Reshaping a nanobody against NrdH-redoxin

A tryptophan, flanked by a phenylalanine and an arginine, is the most distinctive residue of this site on NrdH-redoxin, a small redox protein from Actinomycetota. The binder is a nanobody of 123 residues, numbered sequentially along its chain rather than by an antibody scheme. Every structure and outcome here is a computer prediction, and no binding has been measured.

Target sequence: MSPLLRRKSPEPADRTVTLVAKPGCHLCDEAREVIVRVTAELGAAFEEKDITQDEELYRRYWEQIPVTLVDGRQHDFWRVDESRLRKALGA

Starting nanobody: QVQLVESGGGLVQAGGSLRLSCAASGATSSLLEVTWFRQAPGKEREFVAAVEWIDGSTTYLPSVKGRFTISRDNAKNTVYLQMSSLKPEDTAVYYCGGRAHSYGYGRGLTIYWGQGTQVTVSS

Predicted starting complex, target first:
Amino acid sequence: MSPLLRRKSPEPADRTVTLVAKPGCHLCDEAREVIVRVTAELGAAFEEKDITQDEELYRRYWEQIPVTLVDGRQHDFWRVDESRLRKALGA
Amino acid sequence: QVQLVESGGGLVQAGGSLRLSCAASGATSSLLEVTWFRQAPGKEREFVAAVEWIDGSTTYLPSVKGRFTISRDNAKNTVYLQMSSLKPEDTAVYYCGGRAHSYGYGRGLTIYWGQGTQVTVSS
Repeated sequence: MSPLLRRKSPEPADRTVTLVAKPGCHLCDEAREVIVRVTAELGAAFEEKDITQDEELYRRYWEQIPVTLVDGRQHDFWRVDESRLRKALGA
Repeated sequence: QVQLVESGGGLVQAGGSLRLSCAASGATSSLLEVTWFRQAPGKEREFVAAVEWIDGSTTYLPSVKGRFTISRDNAKNTVYLQMSSLKPEDTAVYYCGGRAHSYGYGRGLTIYWGQGTQVTVSS
């Protein structure tokens, strides 16, 4: 790490977007399309978690799915706005 | 805070129509989107249709597309769900939910829920 850096701004490629979703969820399919496109373009990591495979995730998120997390912090739910997501990723 | 109040539910024969209303009051400028969900006994709550508060863009569950129409009356701060060609499988409690900016300490989003209105479609 350079000792001359005044400001540390994570690059999009250093960020992870997590989609918390379930199968058969129409809004989840729409959110996935936006997230996959944006993360592929910016080089950010993408992962998806299925709430039907994890009781804790289900209990926490079932009312809000799809939930979009950026670096583990909740960014948006039900919808994802491409402009807001790009901004959250530092673009 | 935002309050959401549903109305318009009832008993209707298959093939019939109903119009549900979701009246928003309070800090409605914080709303981003109003969404109809439904929940039948023993089933999970299911997305039905949504309208974005500002630009009016709409989204529908595929199984209701063409039969249901979501719309917004800006003057009344009210969102409608016009349901036609109703089927017994549409029987559920219908809820409107609001995705909104949070009040108070933090930035973020929150949900407001209405109380629900029963729709029963008889064969």

At the start, target W78 lies against framework residues F37 and W113 and CDR3 residues R99 and I111. The nanobody also forms salt bridges with target D76, R79 and E63, and its framework rests on helical H26 and L27 of the target. Each trial makes replacements in the reference, the best design so far.

Trial 1 combines R99→P and L109→I in CDR3 and is predicted to weaken binding. R99 had formed a salt bridge with target D76 and packed against F77 and W78, while L109 lay against D76 and F77. Proline removes the charge and constrains the backbone, which may matter, but the variant has no reliable pose to inspect.

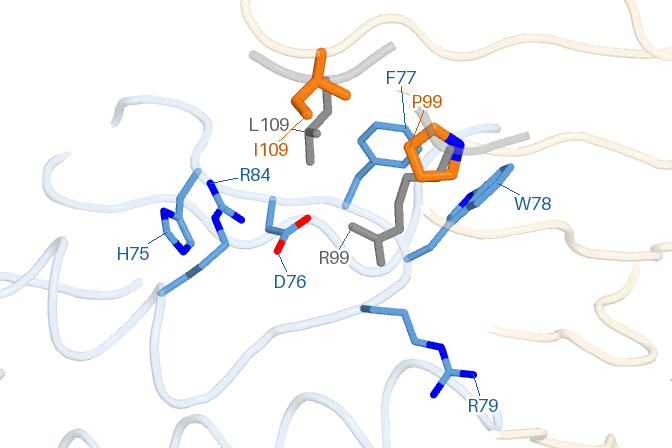
R99→P and L109→I laid onto the reference pose near target D76, F77 and W78, with old side chains gray, new ones orange and target residues blue. These views use one predicted model apiece and draw its polar contacts as dashes; some don't hold up in repeat predictions, and the text doesn't count them.

Trial 2, R99→Q with T110→I, is also predicted to bind worse. Glutamine can donate hydrogen bonds but has no charge to pair with target D76, and T110 in CDR3 had only grazed F77. The model cannot place this variant with confidence.

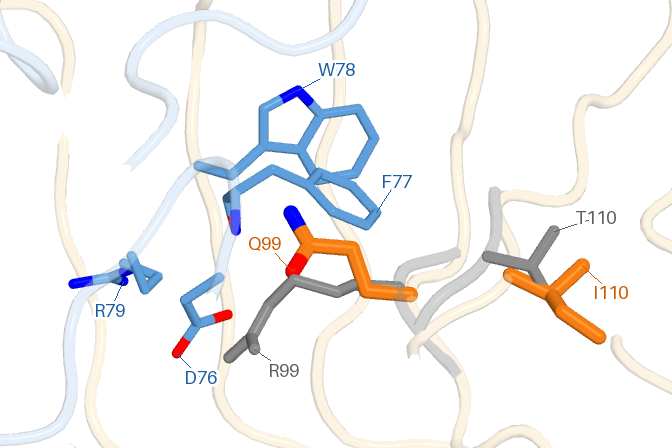
R99→Q and T110→I laid onto the reference pose beside target D76 and F77.

With L109→N and I111→F in trial 3, the modelled interaction gets weaker. Both original side chains packed against target F77, and I111 also met W78. A polar amide and a bulkier ring may suit this aromatic surface poorly, though no dependable pose shows which is responsible.

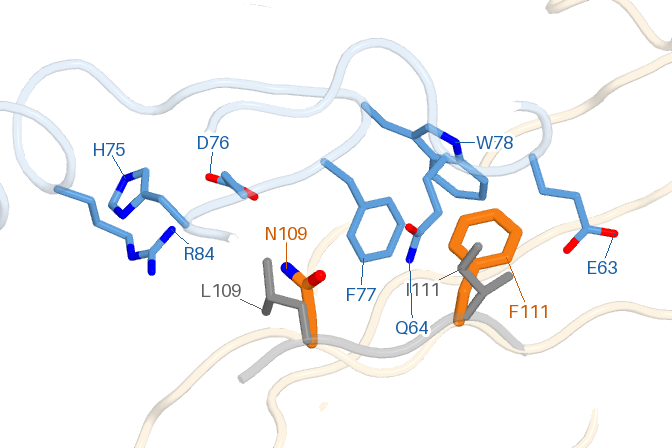
L109→N and I111→F laid onto the reference pose near target F77 and W78.

Trial 4 pairs H101→N with L109→A and is predicted to bind more weakly. H101 in CDR3 had no consistent contact with the target, whereas alanine removes most of the side chain that covered target D76 and F77. Lost packing is plausible, but the pose is uncertain.

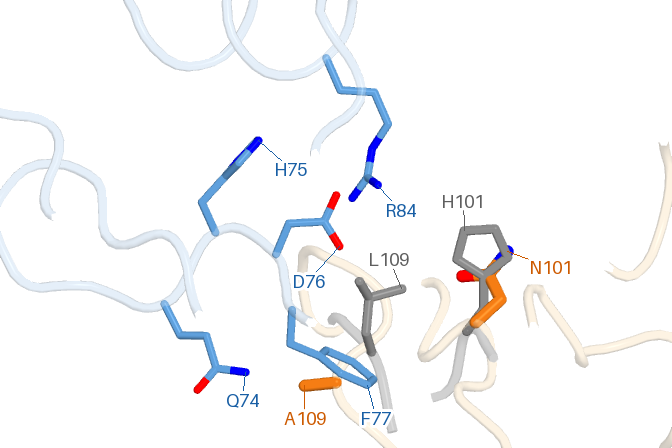
H101→N and L109→A, with target H75, D76 and F77.

Trial 5 makes the single replacement T59→D in CDR2, which is predicted to strengthen binding greatly. Threonine offered a hydrogen bond to target R79. Aspartate packs against that arginine, forms a salt bridge with it and hydrogen bonds to target H26. These gains apparently outweigh having the like charge of target E30 nearby. The design with D59 becomes the reference.

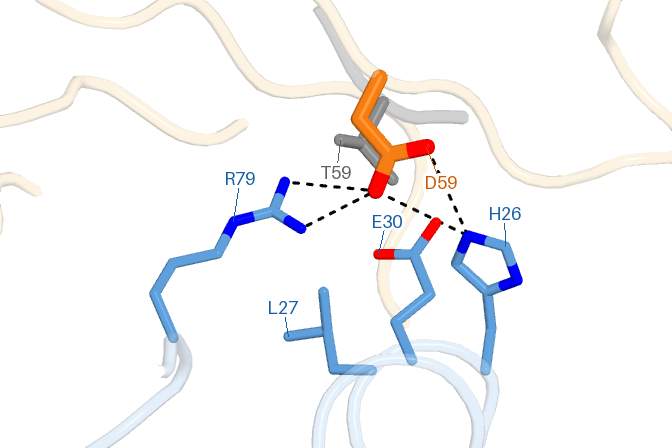
T59→D among target H26, E30 and R79.

Trial 6 introduces G97→R and R99→K in CDR3 and is predicted to bind far worse. G97 barely reached target W78, and an arginine there may crowd the ring. Lysine keeps the charge with which R99 engaged target D76, but with no credible pose the effects cannot be separated.

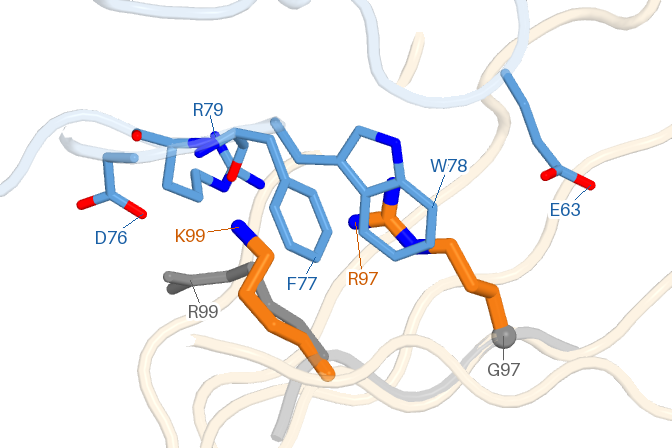
G97→R and R99→K laid onto the reference pose near target D76 and W78.

In trial 7, D59→N and G97→M make the modelled interaction much weaker. Asparagine has the shape of aspartate without the charge that paired with target R79, and methionine adds bulk beside W78. Either could contribute, and the binder's position is unresolved.

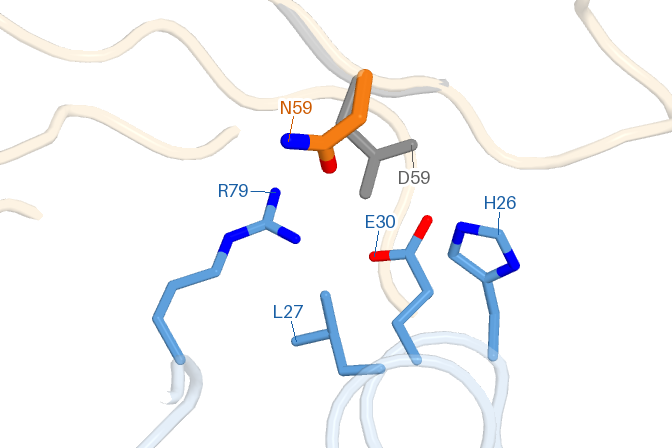
D59→N laid onto the reference pose near target H26, E30 and R79.

Trial 8, R99→W with T110→Y, is predicted to weaken binding sharply. Large rings might seem a good match for target F77 and W78, yet tryptophan cannot replace the salt bridge to D76, and tyrosine is much larger than the threonine that skimmed F77. No convincing pose emerges.

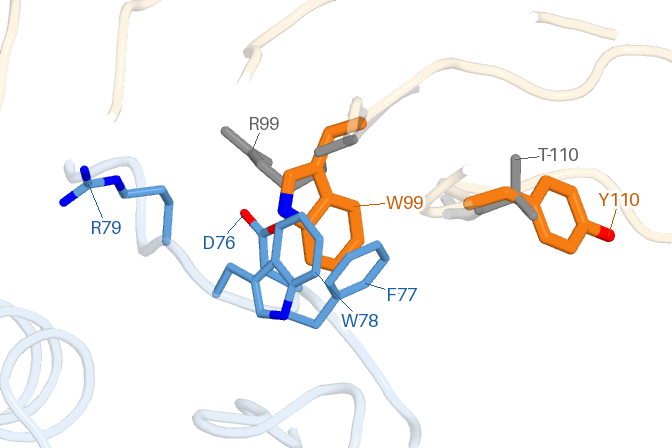
R99→W and T110→Y laid onto the reference pose near target F77 and W78.

Trial 9 combines E33→R in CDR1 with L109→F and is predicted to bind much more weakly. E33 formed a salt bridge with target R79, so arginine would put a positive charge beside another. Phenylalanine also enlarges the side chain against target D76 and F77. Both concerns are inferences, since the pose is unreliable.

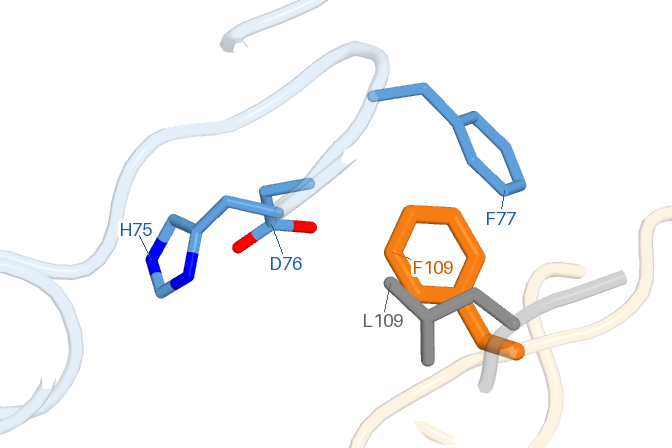
L109→F laid onto the reference pose beside target H75, D76 and F77.

The modelled interaction gets far weaker with R99→I and I111→K in trial 10. The pair takes away the positive charge facing target D76 and puts one where I111 packed against Q64, F77 and W78. Each side chain seems mismatched to its surroundings, though the model settles on no clear arrangement.

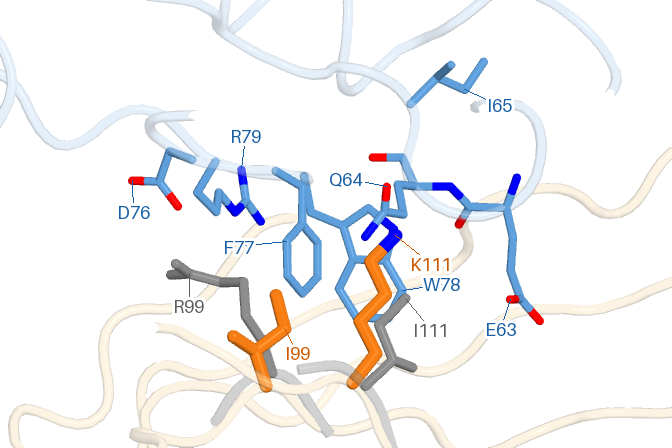
R99→I and I111→K laid onto the reference pose near target Q64, D76, F77 and W78.

Trial 11, G97→N with R99→H, is predicted to bind considerably worse. Histidine is shorter than arginine and mostly uncharged at neutral pH, making it a doubtful partner for target D76, while asparagine needs more room than glycine beside W78. Again the pose is uncertain.

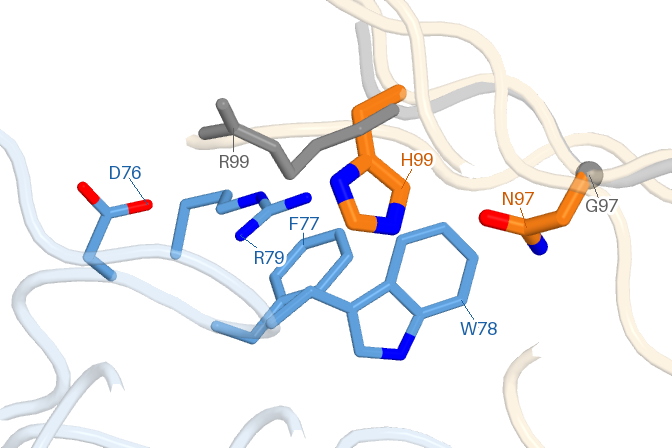
G97→N and R99→H laid onto the reference pose near target D76 and W78.

Trial 12 brings together R99→Q and L109→F, which are predicted to weaken binding severely. Both alter side chains that met target D76 and F77, and no trustworthy pose results. Each replacement has now appeared in different unfavorable pairs, which casts suspicion on both without isolating either.

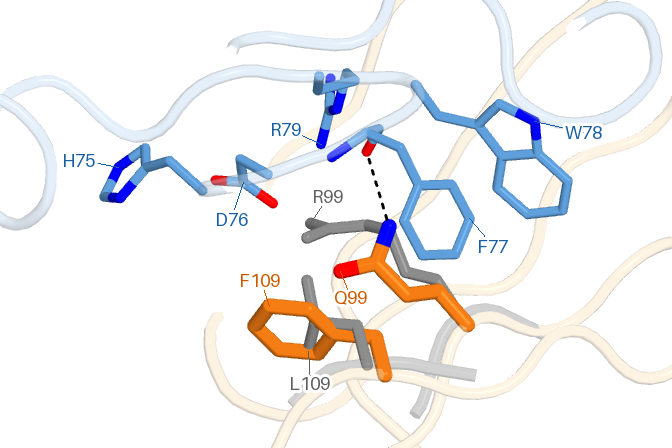
R99→Q and L109→F, with target D76, F77 and W78.

Trial 13 makes L32→I in CDR1 and I111→P in CDR3 and is predicted to bind more tightly. Position 32 has no lasting target contact with either side chain. I111 packed against target Q64, F77 and W78, whereas proline meets only F77 in this model, and the binder's R99 gains a hydrogen bond to the F77 backbone. Proline may hold the loop in a helpful shape, but the credit belongs to the pair, and both enter the reference.

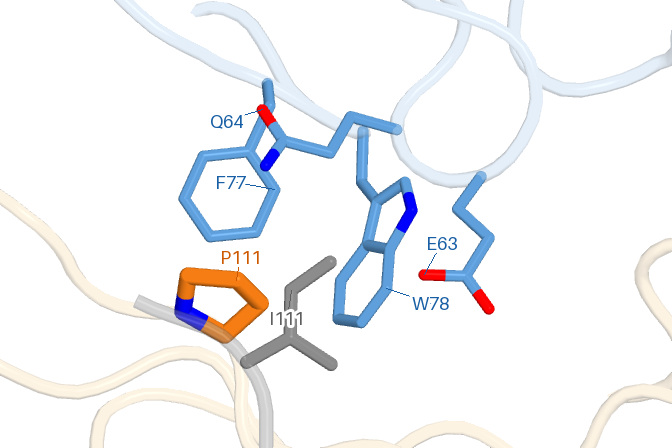
I111→P near target Q64, F77 and W78.

Trial 14, D59→T with T110→W, is predicted to bind far more weakly. Restoring threonine gives up the charge that paired with target R79, undoing the gain of trial 5. The large tryptophan near target F77 may add to the cost, but there is no firm pose to judge from.

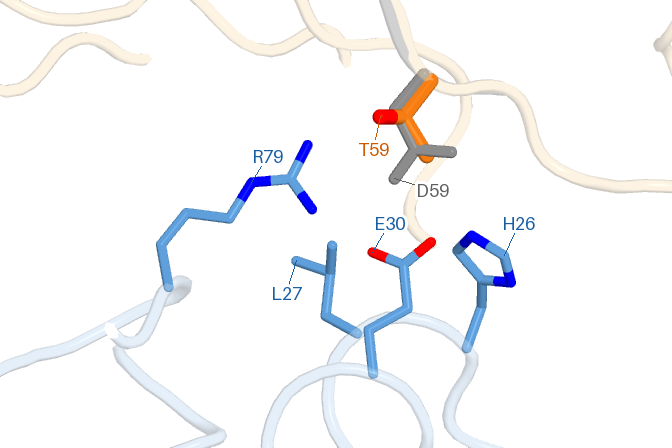
D59→T laid onto the reference pose near target H26, E30 and R79.

In trial 15, R99→E alone makes the modelled interaction much weaker. Glutamate still packs against target F77, but the salt bridge to D76 becomes a meeting of like charges, and the backbone hydrogen bond and the packing on W78 and R79 disappear. Farther away, framework R45 loses target W62 and E63, and D59 loses its hydrogen bond to target H26. Reversing this one charge appears to unsettle the wider interface.

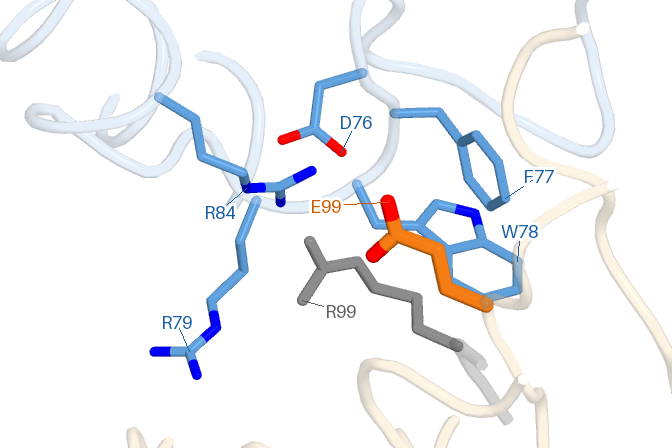
R99→E beside target D76, F77 and W78.

Trial 16, T35→I in CDR1, leaves predicted binding about the same. Threonine had no steady contact, and the more hydrophobic isoleucine reaches target W78, but D59 loses its hydrogen bond to target H26. The changes may offset each other, and the reference keeps T35.

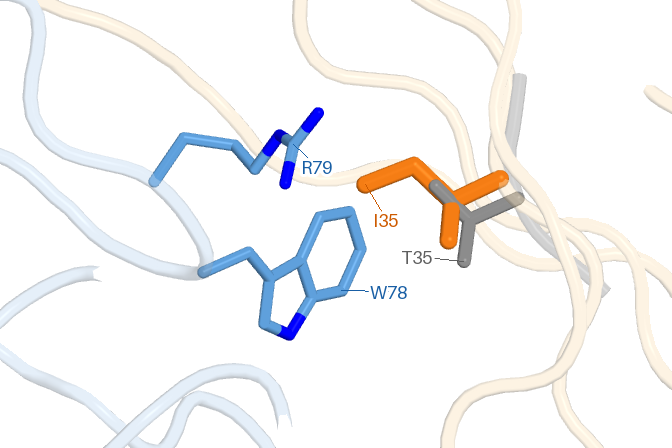
T35→I next to target W78 and R79.

Trial 17 pairs D59→Q with L109→D and is predicted to bind much worse. Glutamine packs against target R79 and hydrogen bonds to it, but lacks the salt bridge and the bond to H26. D109 still touches target F77 while bringing a negative charge close to D76. The binder's R45 also loses its salt bridge to target E63, and R99 its packing on R79. Poorer charge matching at both positions is a likely explanation.

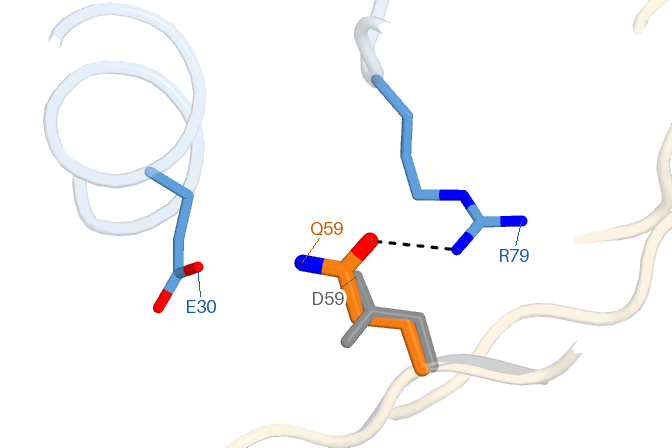
D59→Q near target E30 and R79, with the old binder laid onto the new pose.

Trial 18 combines E33→D with R99→K and is predicted to bind better. The shorter D33 gives up the salt bridge to target R79 and only brushes it, while E52 in CDR2 forms one instead. K99 keeps the salt bridge to target D76 and the packing on F77 and W78, and hydrogen bonds to the backbones of F77 and R79, despite the like charge of R84 nearby. L109 regains target D76, although R45 loses W62 and D59 loses its H26 hydrogen bond and R79 packing. Both replacements are kept. Lysine evidently can fit here, which suggests that G97→R was the greater problem in trial 6, though the surrounding sequence differs.

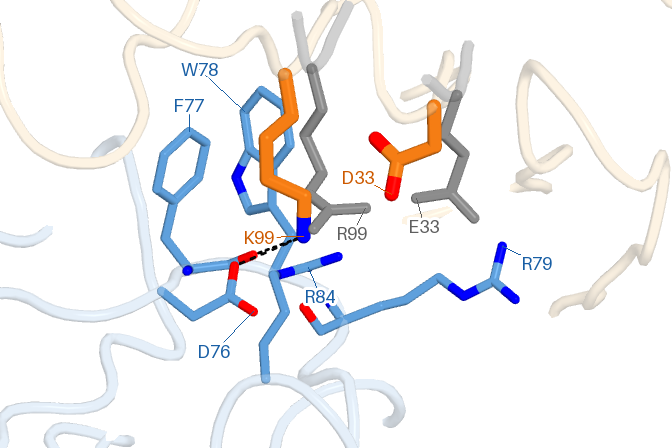
E33→D and R99→K, with target D76, F77, W78, R79 and R84.

The best design therefore carries L32→I, E33→D, T59→D, R99→K and I111→P. It is predicted to bind far better than the starting nanobody, with a confidently modelled interface.

Final nanobody: QVQLVESGGGLVQAGGSLRLSCAASGATSSLIDVTWFRQAPGKEREFVAAVEWIDGSTDYLPSVKGRFTISRDNAKNTVYLQMSSLKPEDTAVYYCGGKAHSYGYGRGLTPYWGQGTQVTVSS

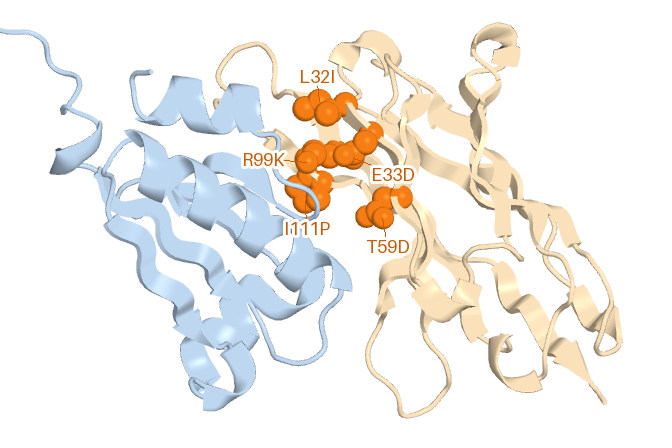
The final complex, with the target pale blue, the binder pale orange and side chains that differ from the start as orange spheres.

For this target, the predictions favor a long, positively charged side chain at binder position 99, lysine or arginine, that pairs with target D76 and lies along F77 and W78. They favor hydrophobic cover for those rings from the binder's F37, L109, P111 and W113. Framework F47, L61 and P62 rest on the target helix around H26, while R45 pairs with target E63 and E44 with target K22.

Near target R79, the predictions favor acidic side chains. Aspartate at binder position 59 gives the only gain traced to a single replacement, although in the final model E52 holds the salt bridge and D59 is notable only for its nearness to target E30, so the final contacts do not explain its value.

The clearest thing to avoid is a negative charge at binder position 99, facing target D76. Neutral residues at 99 or 59, a positive charge at 33, substitutes for L109, lysine or phenylalanine at 111, and larger side chains at 97 or 110 also go with weaker predicted binding, but that evidence comes mostly from paired replacements and is less certain.